Reading a nanobody interface with a PTS transporter subunit

The target is PTS lactose/cellobiose transporter subunit IIA from Erysipelotrichales: MKEYNASDLNKLAMEIILYAGDCRNLVNDAFKASGDGKNFEEIKELFNQARLKITKAHKLQTDVIQSTILNEKQEMTMLFIHAQDTLMTINSELFISENVLQLYYKSGLHLNLKLDQ

The starting binder is a nanobody: QVQLQESGGGLVQPGGSLRLSCAASGFISEHAIDSWVRQAPGEGREWVSSIFDRSGETYYADSVKGRFTIARDNVKNTLYLLMDSLKSDDTAVYYCARANFIGPDVTRSWGQGTQVTVSS

The predicted pose of the binder on its target:
């Protein structure tokens, strides 16, 4: 089982933060696309890409969680704890945002904005 | 100190379901990871699933994804593992574990374990 020293943990933390940030950017792109009158299939593709990013972040986190539980000598850093908080926040944003945009399209409200596209 | 007690293990046929429970008592920190870890006879411990106490974010080993669900009842201070579509490979002693974080410091508590046996 791999041990992670503080330098390893901070490096992983930065990767997690970057992938979570990529996910957030794609979610923002989905909101912008909806305001620009793009159809729901284009929105779904952006969310699929966002899910791929957050999945990479989750995978990195899974390895450290496994070591934290099983290895009595495994340390933690404040940066890694921050990365976990960031990942949790972005995962919630992804879930809520997808539901909001689904409601927007199912309600027909998007048709009121689709005049100059 | 956090004390952990598992229950809900037993004998079940392949394809069956079980719910494991882990009651926790003692001090609760601001950041904790609650986990299930299993150990089959003659094997090392295998991490199964974790949940972050405050956020509810969940993590699963590939071998159990889609079949097992971890959940926490914060009112009862109880951790659950819902196991569906059980296979013979799931036969093990299941332990609950809690890692408490106080700044960079981690403390770990383990339960006594509960036996899950999947056989026809």
């Amino acid at each position: 089982m791999k041990e992670y020293n503080a330098s390893d943990l901070n490096k992983l933390a930065m990767e997690i933060i970057l992938y979570a940030g990529d996910c957030r950017n794609l979610v923002n792109d989905a909101f912008k696309a909806s305001g620009d009158g793009k159809n729901f299939e284009e929105i779904k593709e952006l969310f699929n890409q966002a899910r791929l990013k957050i999945t990479k972040a989750h995978k990195l986190q899974t390895d450290v969680i496994q070591s934290t539980i099983l290895n009595e000598k495994q340390e933690m850093t404040m940066l890694f704890i921050h990365a976990q908080d960031t990942l949790m926040t972005i995962n919630s944003e992804l879930f809520i945002s997808e539901n909001v945009l689904q409601l927007y399209y199912k309600s027909g409200l998007h048709l009121n904005l689709k005049l100059d596209q | 100190q956090v004390q952990l007690q598992e229950s809900g293990g037993g004998l079940v046929q392949p394809g069956g379901s079980l719910r494991l429970s882990c009651a926790a008592s003692g001090f609760i920190s601001e950041h904790a990871i609650d986990s299930w870890v299993r150990q089959a006879p003659g094997e090392g411990r295998e991490w199964v699933s974790s949940i972050f106490d405050r956020s509810g974010e969940t993590y699963y080993a590939d071998s159990v994804k889609g079949r097992f669900t971890i959940a926490r009842d914060n009112v009862k201070n109880t951790l659950y593992l819902l196991m569906d579509s059980l296979k013979s490979d799931d036969t093990a002693v299941y332990y609950c574990a809690r890692a408490n974080f106080i700044g960079p410091d981690v403390t770990r508590s383990w339960g006594q374990g509960t036996q899950v046996t999947v056989s026809s």

The site spans two target helices and the loop between them, which runs from Asn71 to Thr77. One helix presents His58 and the hydrophobic Ile65, Ile69 and Leu70, while the other presents Ile81, Gln84, Met88 and Asn91. The nanobody meets this surface with its framework and its binding loops, CDR1, CDR2 and CDR3. Numbering is sequential along each chain and follows no antibody scheme. Every structure and every verdict on binding here comes from computation, not experiment.

What happens when F52Y/S55P alters the binder's CDR2?

The variant scores below the start, which remains the running best. Originally, binder Phe52 rests against target Ile65, Gln84 and Met88, and binder Ser55 also meets Met88. With both replaced, the nanobody cannot be placed reliably. The added hydroxyl may be awkward to bury, or proline may strain the loop, but this round cannot separate the two.

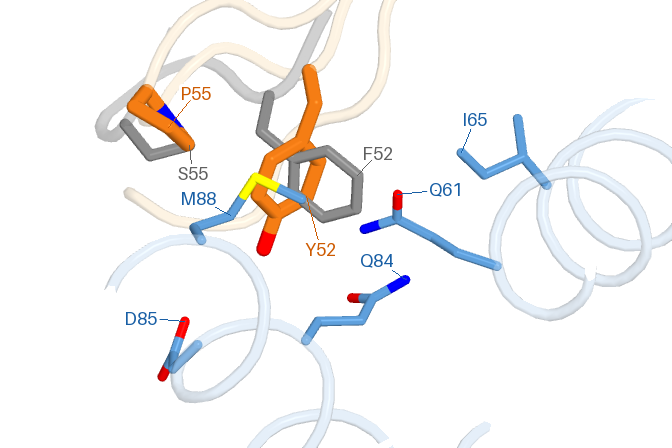
F52Y/S55P is shown with old side chains in gray, new ones in orange and target residues, including Ile65, Gln84 and Met88, in blue. These views use one predicted model apiece and draw its polar contacts as dashes; the discussion ignores those that don't recur across predictions.

How does Y59T, also in CDR2, fare?

Predicted affinity falls, and the change is dropped. Binder Tyr59 lies along target His58, Gln61, Thr62 and Ile65 and hydrogen bonds to Gln84. Threonine keeps a hydroxyl but is probably too short to cover that stretch, although its own contacts are uncertain.

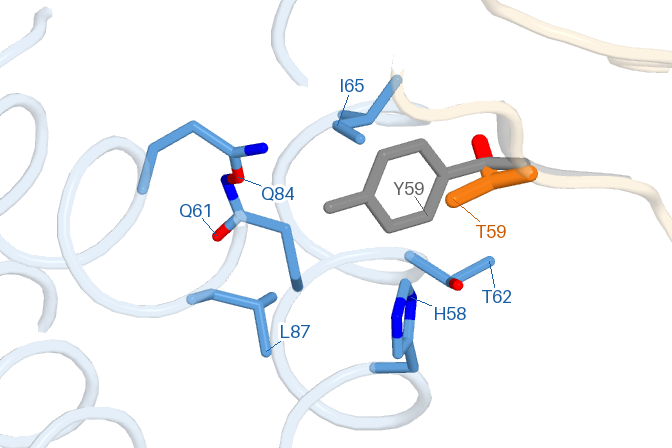
Y59T is overlaid on the earlier design's pose, beside target His58, Gln61, Thr62, Ile65 and Gln84.

What does F101L do in CDR3?

It scores about level with the start and is not kept. Binder Phe101 leans on target Thr68 and Met76, whereas leucine only grazes these and Ile81. Binder Val106 gains contact with target Thr68, which may offset the looser fit.

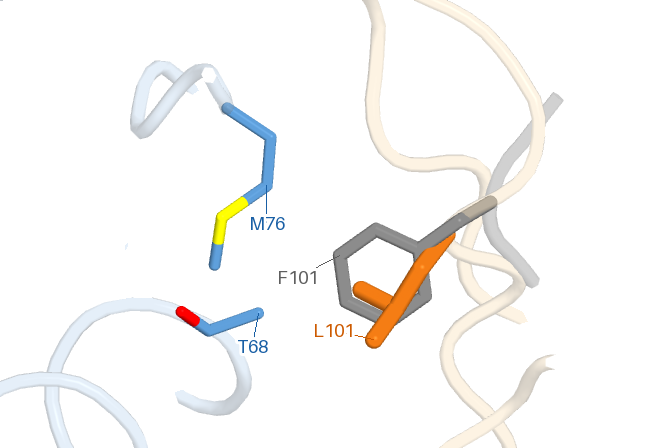
F101L appears next to target Thr68 and Met76.

And P104T, further along CDR3?

This change is predicted to boost binding and gives a new running best. Binder Pro104 hardly reaches target Met76 and Met78, but threonine settles against both and against Thr77. Removing proline's ring plausibly frees the backbone to follow the target loop more closely.

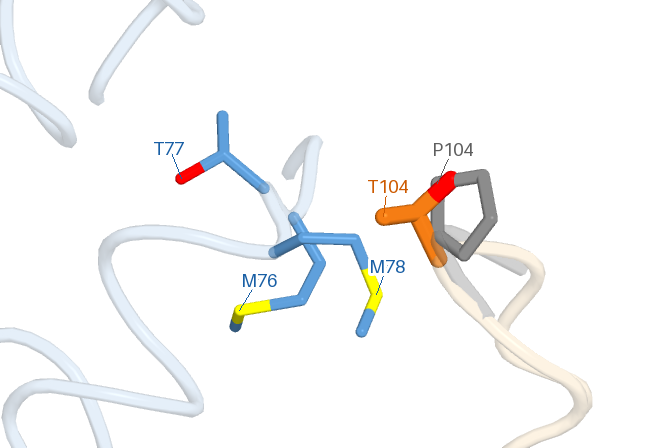
P104T is drawn with target Met76, Thr77 and Met78.

With Thr104 in place, what comes of Y59S?

The variant scores far below the running best and has no dependable bound arrangement. Serine offers little to replace the binder tyrosine's broad contact with the target helix around Gln61 and Ile65, or its reach to Gln84. As with threonine, a hydroxyl without the ring seems insufficient.

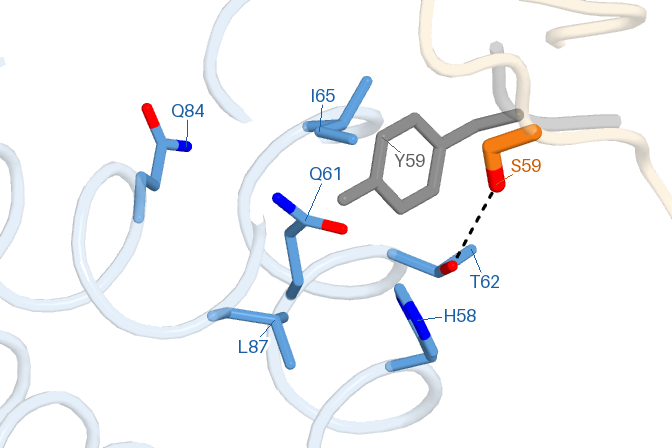
Y59S is seen among target His58, Gln61, Thr62, Ile65 and Gln84.

What is the effect of F52W, a larger ring in CDR2?

Predicted affinity holds about steady, so phenylalanine stays. Either ring contacts target Ile65 and Gln84. Nearby, binder Ser55 gains a hydrogen bond to target Gln84 and binder Ile33 takes over from Trp47 against target Ile65, while binder Glu57 loses target Met88. The extra bulk appears to reshuffle contacts without a net benefit.

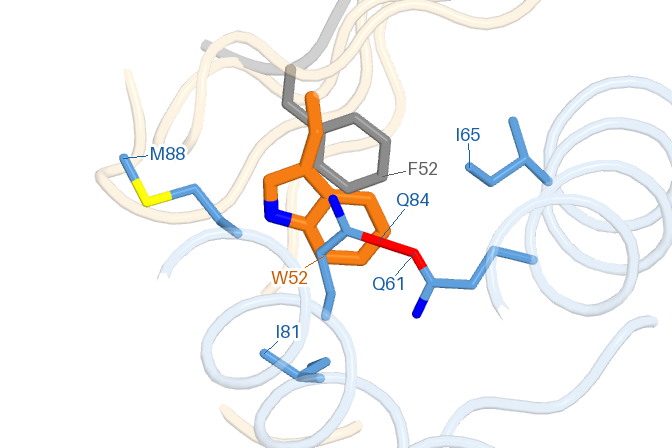
F52W is pictured with target Gln61, Ile65, Ile81, Gln84 and Met88.

How does the design respond to R108T in CDR3?

It is expected to be a much weaker binder. Binder Arg108 lies against target Glu72 and hydrogen bonds to the backbone of Thr68, Asn71 and Glu72. Arginine's long, donor-rich side chain suits the carbonyls exposed where a helix ends. Threonine presumably cannot span that gap, and no trustworthy pose emerges.

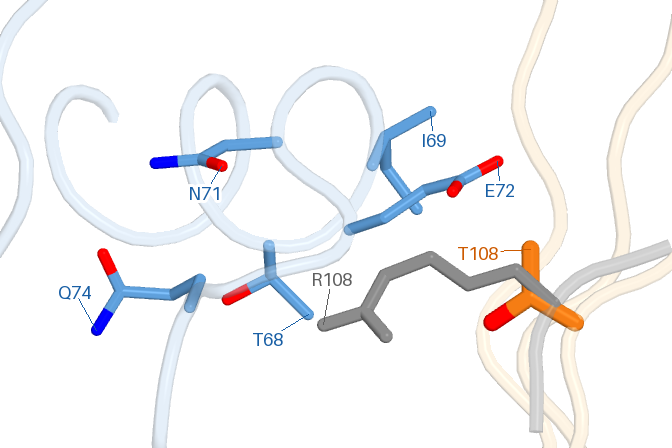
R108T is overlaid on the earlier design's pose, near target Thr68, Asn71, Glu72 and Gln74.

What about F52N?

Predicted affinity falls sharply, leaving the binder's placement unresolved. A small polar amide replaces the ring that covers target Ile65 and Gln84. Since tryptophan is tolerated, binder position 52 seems to need a large, mostly nonpolar surface.

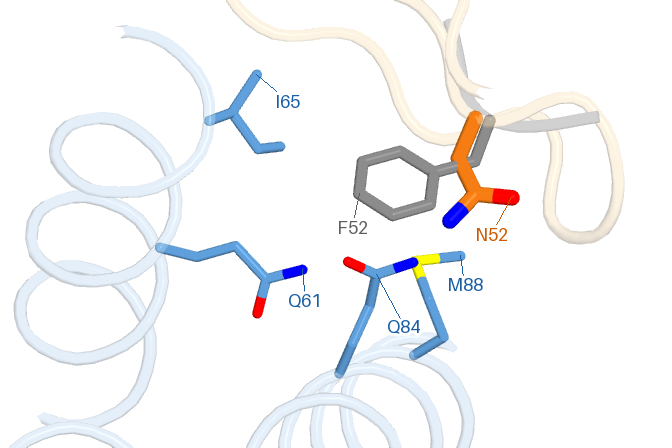
F52N is shown beside target Gln61, Ile65, Gln84 and Met88.

Where does F101E land?

It scores far below the running best. Binder Phe101 contacts target Met76 in this background, while the glutamate variant yields no reliable complex. A likely cause is the cost of pulling a charge out of water beside target Met76, Met78 and Ile81.

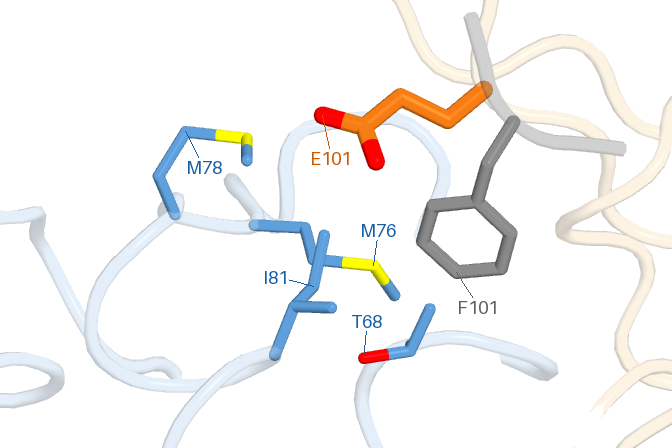
F101E appears with target Thr68, Met76, Met78 and Ile81.

What follows from E57M/D105K, which alters CDR2 and CDR3 together?

Predicted affinity rises greatly, and both changes join the running best. Binder Glu57 touches target Met88 and hydrogen bonds to Asn91. Methionine gives up that bond but fits its flexible, nonpolar chain against target His58, Met88 and Asn91. Binder Asp105 has no steady partner, and lysine only brushes target Glu75, though reversing the charge may ease repulsion there.

Binder Thr104 also gains a backbone-to-backbone hydrogen bond with target Met76, and binder Val106 a backbone hydrogen bond to target Glu75, while binder Tyr59 loses target Thr62. Neither change is tested alone, so the credit belongs to the pair.

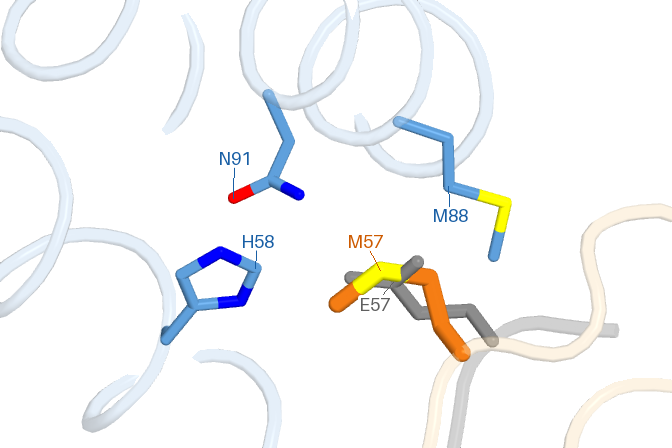
E57M is drawn with target His58, Met88 and Asn91.

How does F101Y/R108K compare?

The pair is predicted to diminish binding substantially. Binder Tyr101 keeps target Met76 and adds Ile81. Binder Lys108 bonds to the backbone of target Thr68, Ile69 and Asn71 but lacks arginine's bonds to Glu72 and Gln74. Contacts with target Thr77, Met88 and Asn91 are lost elsewhere. Lysine's narrower hold on the loop is a plausible cause, but the tyrosine may contribute.

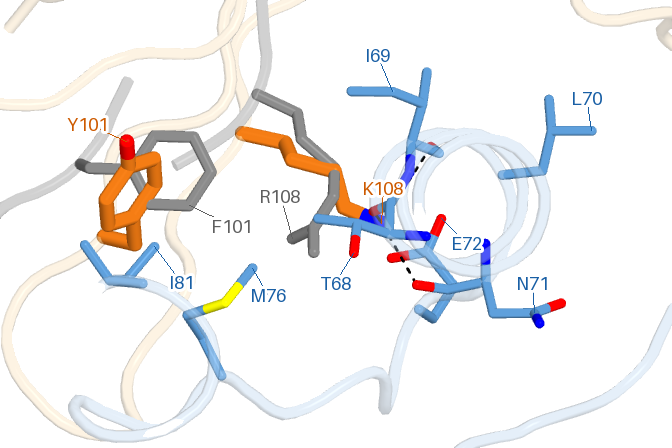
F101Y/R108K is seen with target Thr68, Ile69, Asn71, Glu72, Met76 and Ile81.

What does V106H bring to CDR3?

The result is expected to be a far weaker binder. Binder Val106 makes a backbone hydrogen bond to target Glu75, whereas histidine merely skims Glu72 and Gln74. In the binder's framework, Arg45 loses its grip on target Leu70, although Trp47 gains contact with target Ile69 and Leu70. Such distant effects suggest that the larger side chain shifts the whole nanobody.

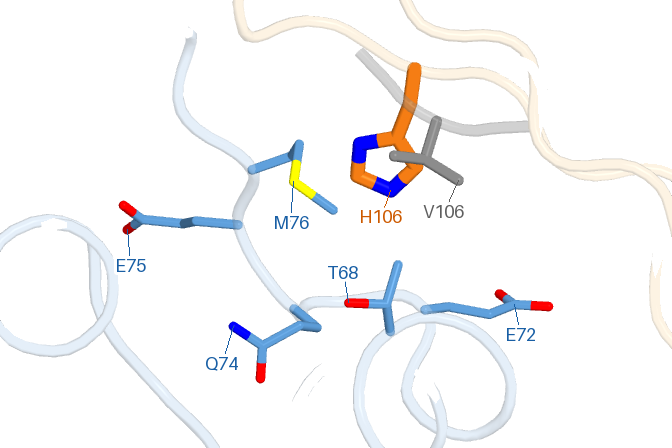
V106H is pictured near target Glu72, Gln74, Glu75 and Met76.

How does F101I turn out?

It scores above the running best and takes its place. Isoleucine retains phenylalanine's contact with target Met76 and adds Ile81. Binder His31 gains a hydrogen bond to target Asp85, and binder Val106 closes against target Thr68 and Glu75. Leucine made little difference, so isoleucine's branching may fit better, though the two are tested in different backgrounds.

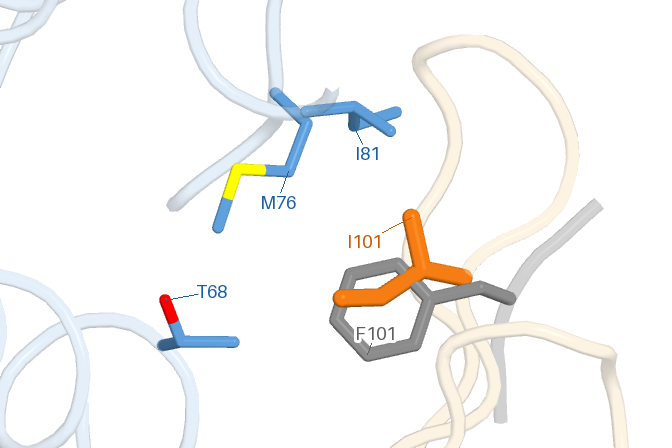
F101I is shown with target Thr68, Met76 and Ile81.

What happens with Y59I?

Predicted affinity falls steeply. Binder Tyr59 now hydrogen bonds to target His58 and lies across His58, Gln61 and Ile65, of which isoleucine keeps only Ile65. The bond from binder His31 to target Asp85 also disappears, among other shifts. Taken with threonine and serine, this suggests that neither a hydroxyl nor hydrophobicity alone replaces tyrosine's long, flat side chain.

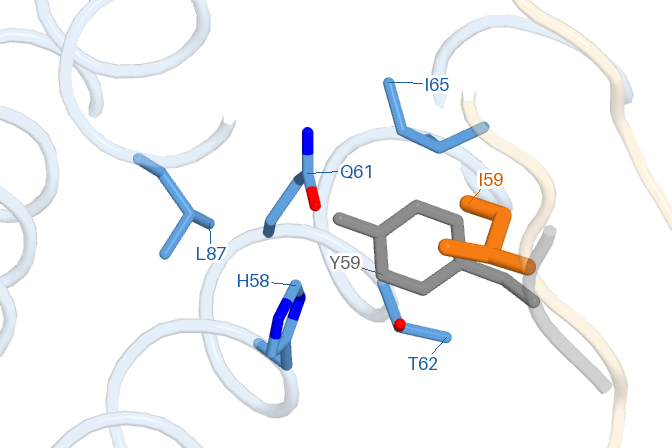
Y59I appears beside target His58, Gln61, Thr62 and Ile65.

And I33F/I101H, in CDR1 and CDR3?

Predicted binding is essentially unchanged, and the pair is not carried forward. Binder Phe33 contacts target Ile65 and Thr68, where isoleucine met Ile69, and binder Val37 and Ala97 pick up that vacated residue. Binder His101 keeps target Met76 but loses Ile81, and binder Phe52 loses target Gln84. Gains and losses may cancel, or both changes may be nearly neutral.

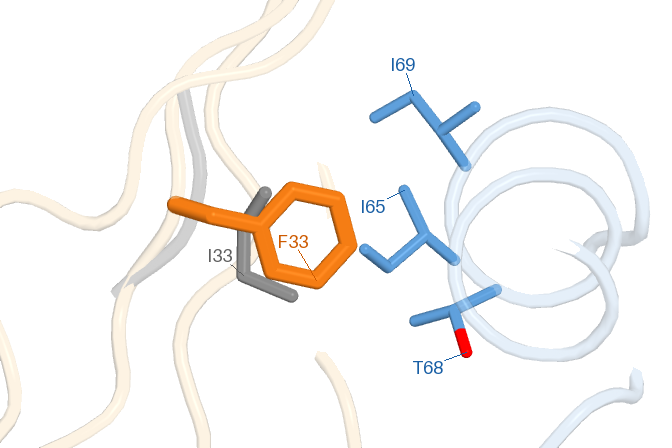
I33F is drawn with target Ile65, Thr68 and Ile69.

What does S35Y/M57T do in CDR1 and CDR2?

This round scores far below the running best, with no credible pose to inspect. Beforehand, binder Ser35 sits against target Ile69, and binder Met57 against target His58 and Asn91. Tyrosine may crowd the first spot and threonine may fall short at the second, but the contacts cannot settle which matters.

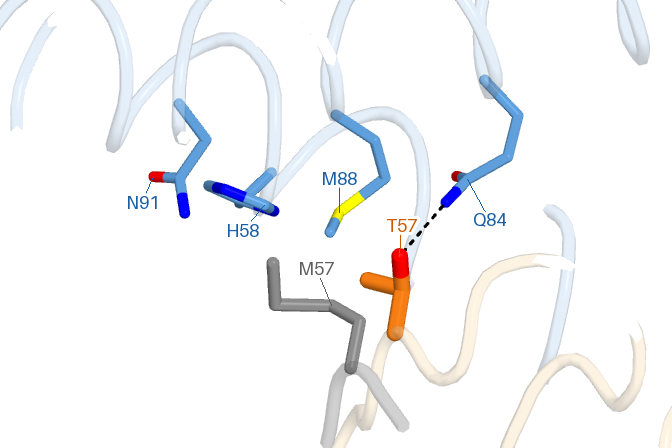
M57T is seen with target His58, Gln84, Met88 and Asn91.

The best design overall carries E57M/F101I/P104T/D105K and scores far above the start: QVQLQESGGGLVQPGGSLRLSCAASGFISEHAIDSWVRQAPGEGREWVSSIFDRSGMTYYADSVKGRFTIARDNVKNTLYLLMDSLKSDDTAVYYCARANIIGTKVTRSWGQGTQVTVSS

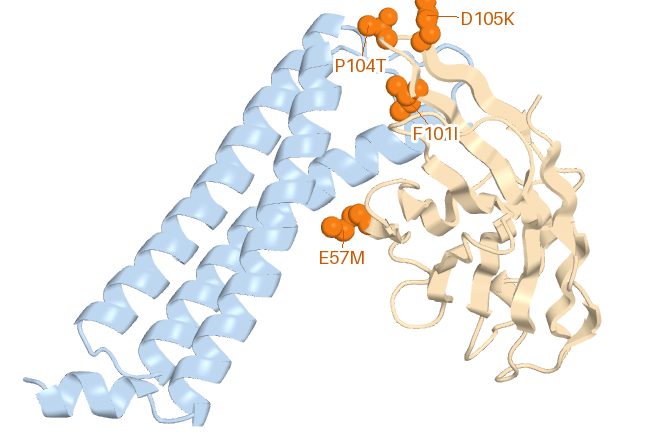
The whole final complex shows the target in pale blue, the binder in pale orange and the side chains that differ from the start as orange spheres.

So what does this target want from a binder?

Along the helices, the predictions favor tyrosine at binder position 59 and a large aromatic, phenylalanine or tryptophan, at 52. Binder Ile33, Ser35, Val37, Arg45, Trp47 and Trp110 cover the target's hydrophobic patch at Ile65, Ile69 and Leu70, though none is varied alone. Around the target loop, the predictions favor arginine at binder position 108 for backbone hydrogen bonds, isoleucine at 101 and threonine at 104 for close packing, and compact valine at 106. Binder Met57 and Lys105 are favored as a pair.

The predictions argue against smaller side chains at binder position 59, asparagine at 52, glutamate at 101, histidine at 106 and threonine at 108. They also disfavor F52Y/S55P, F101Y/R108K and S35Y/M57T, each judged only as a combination.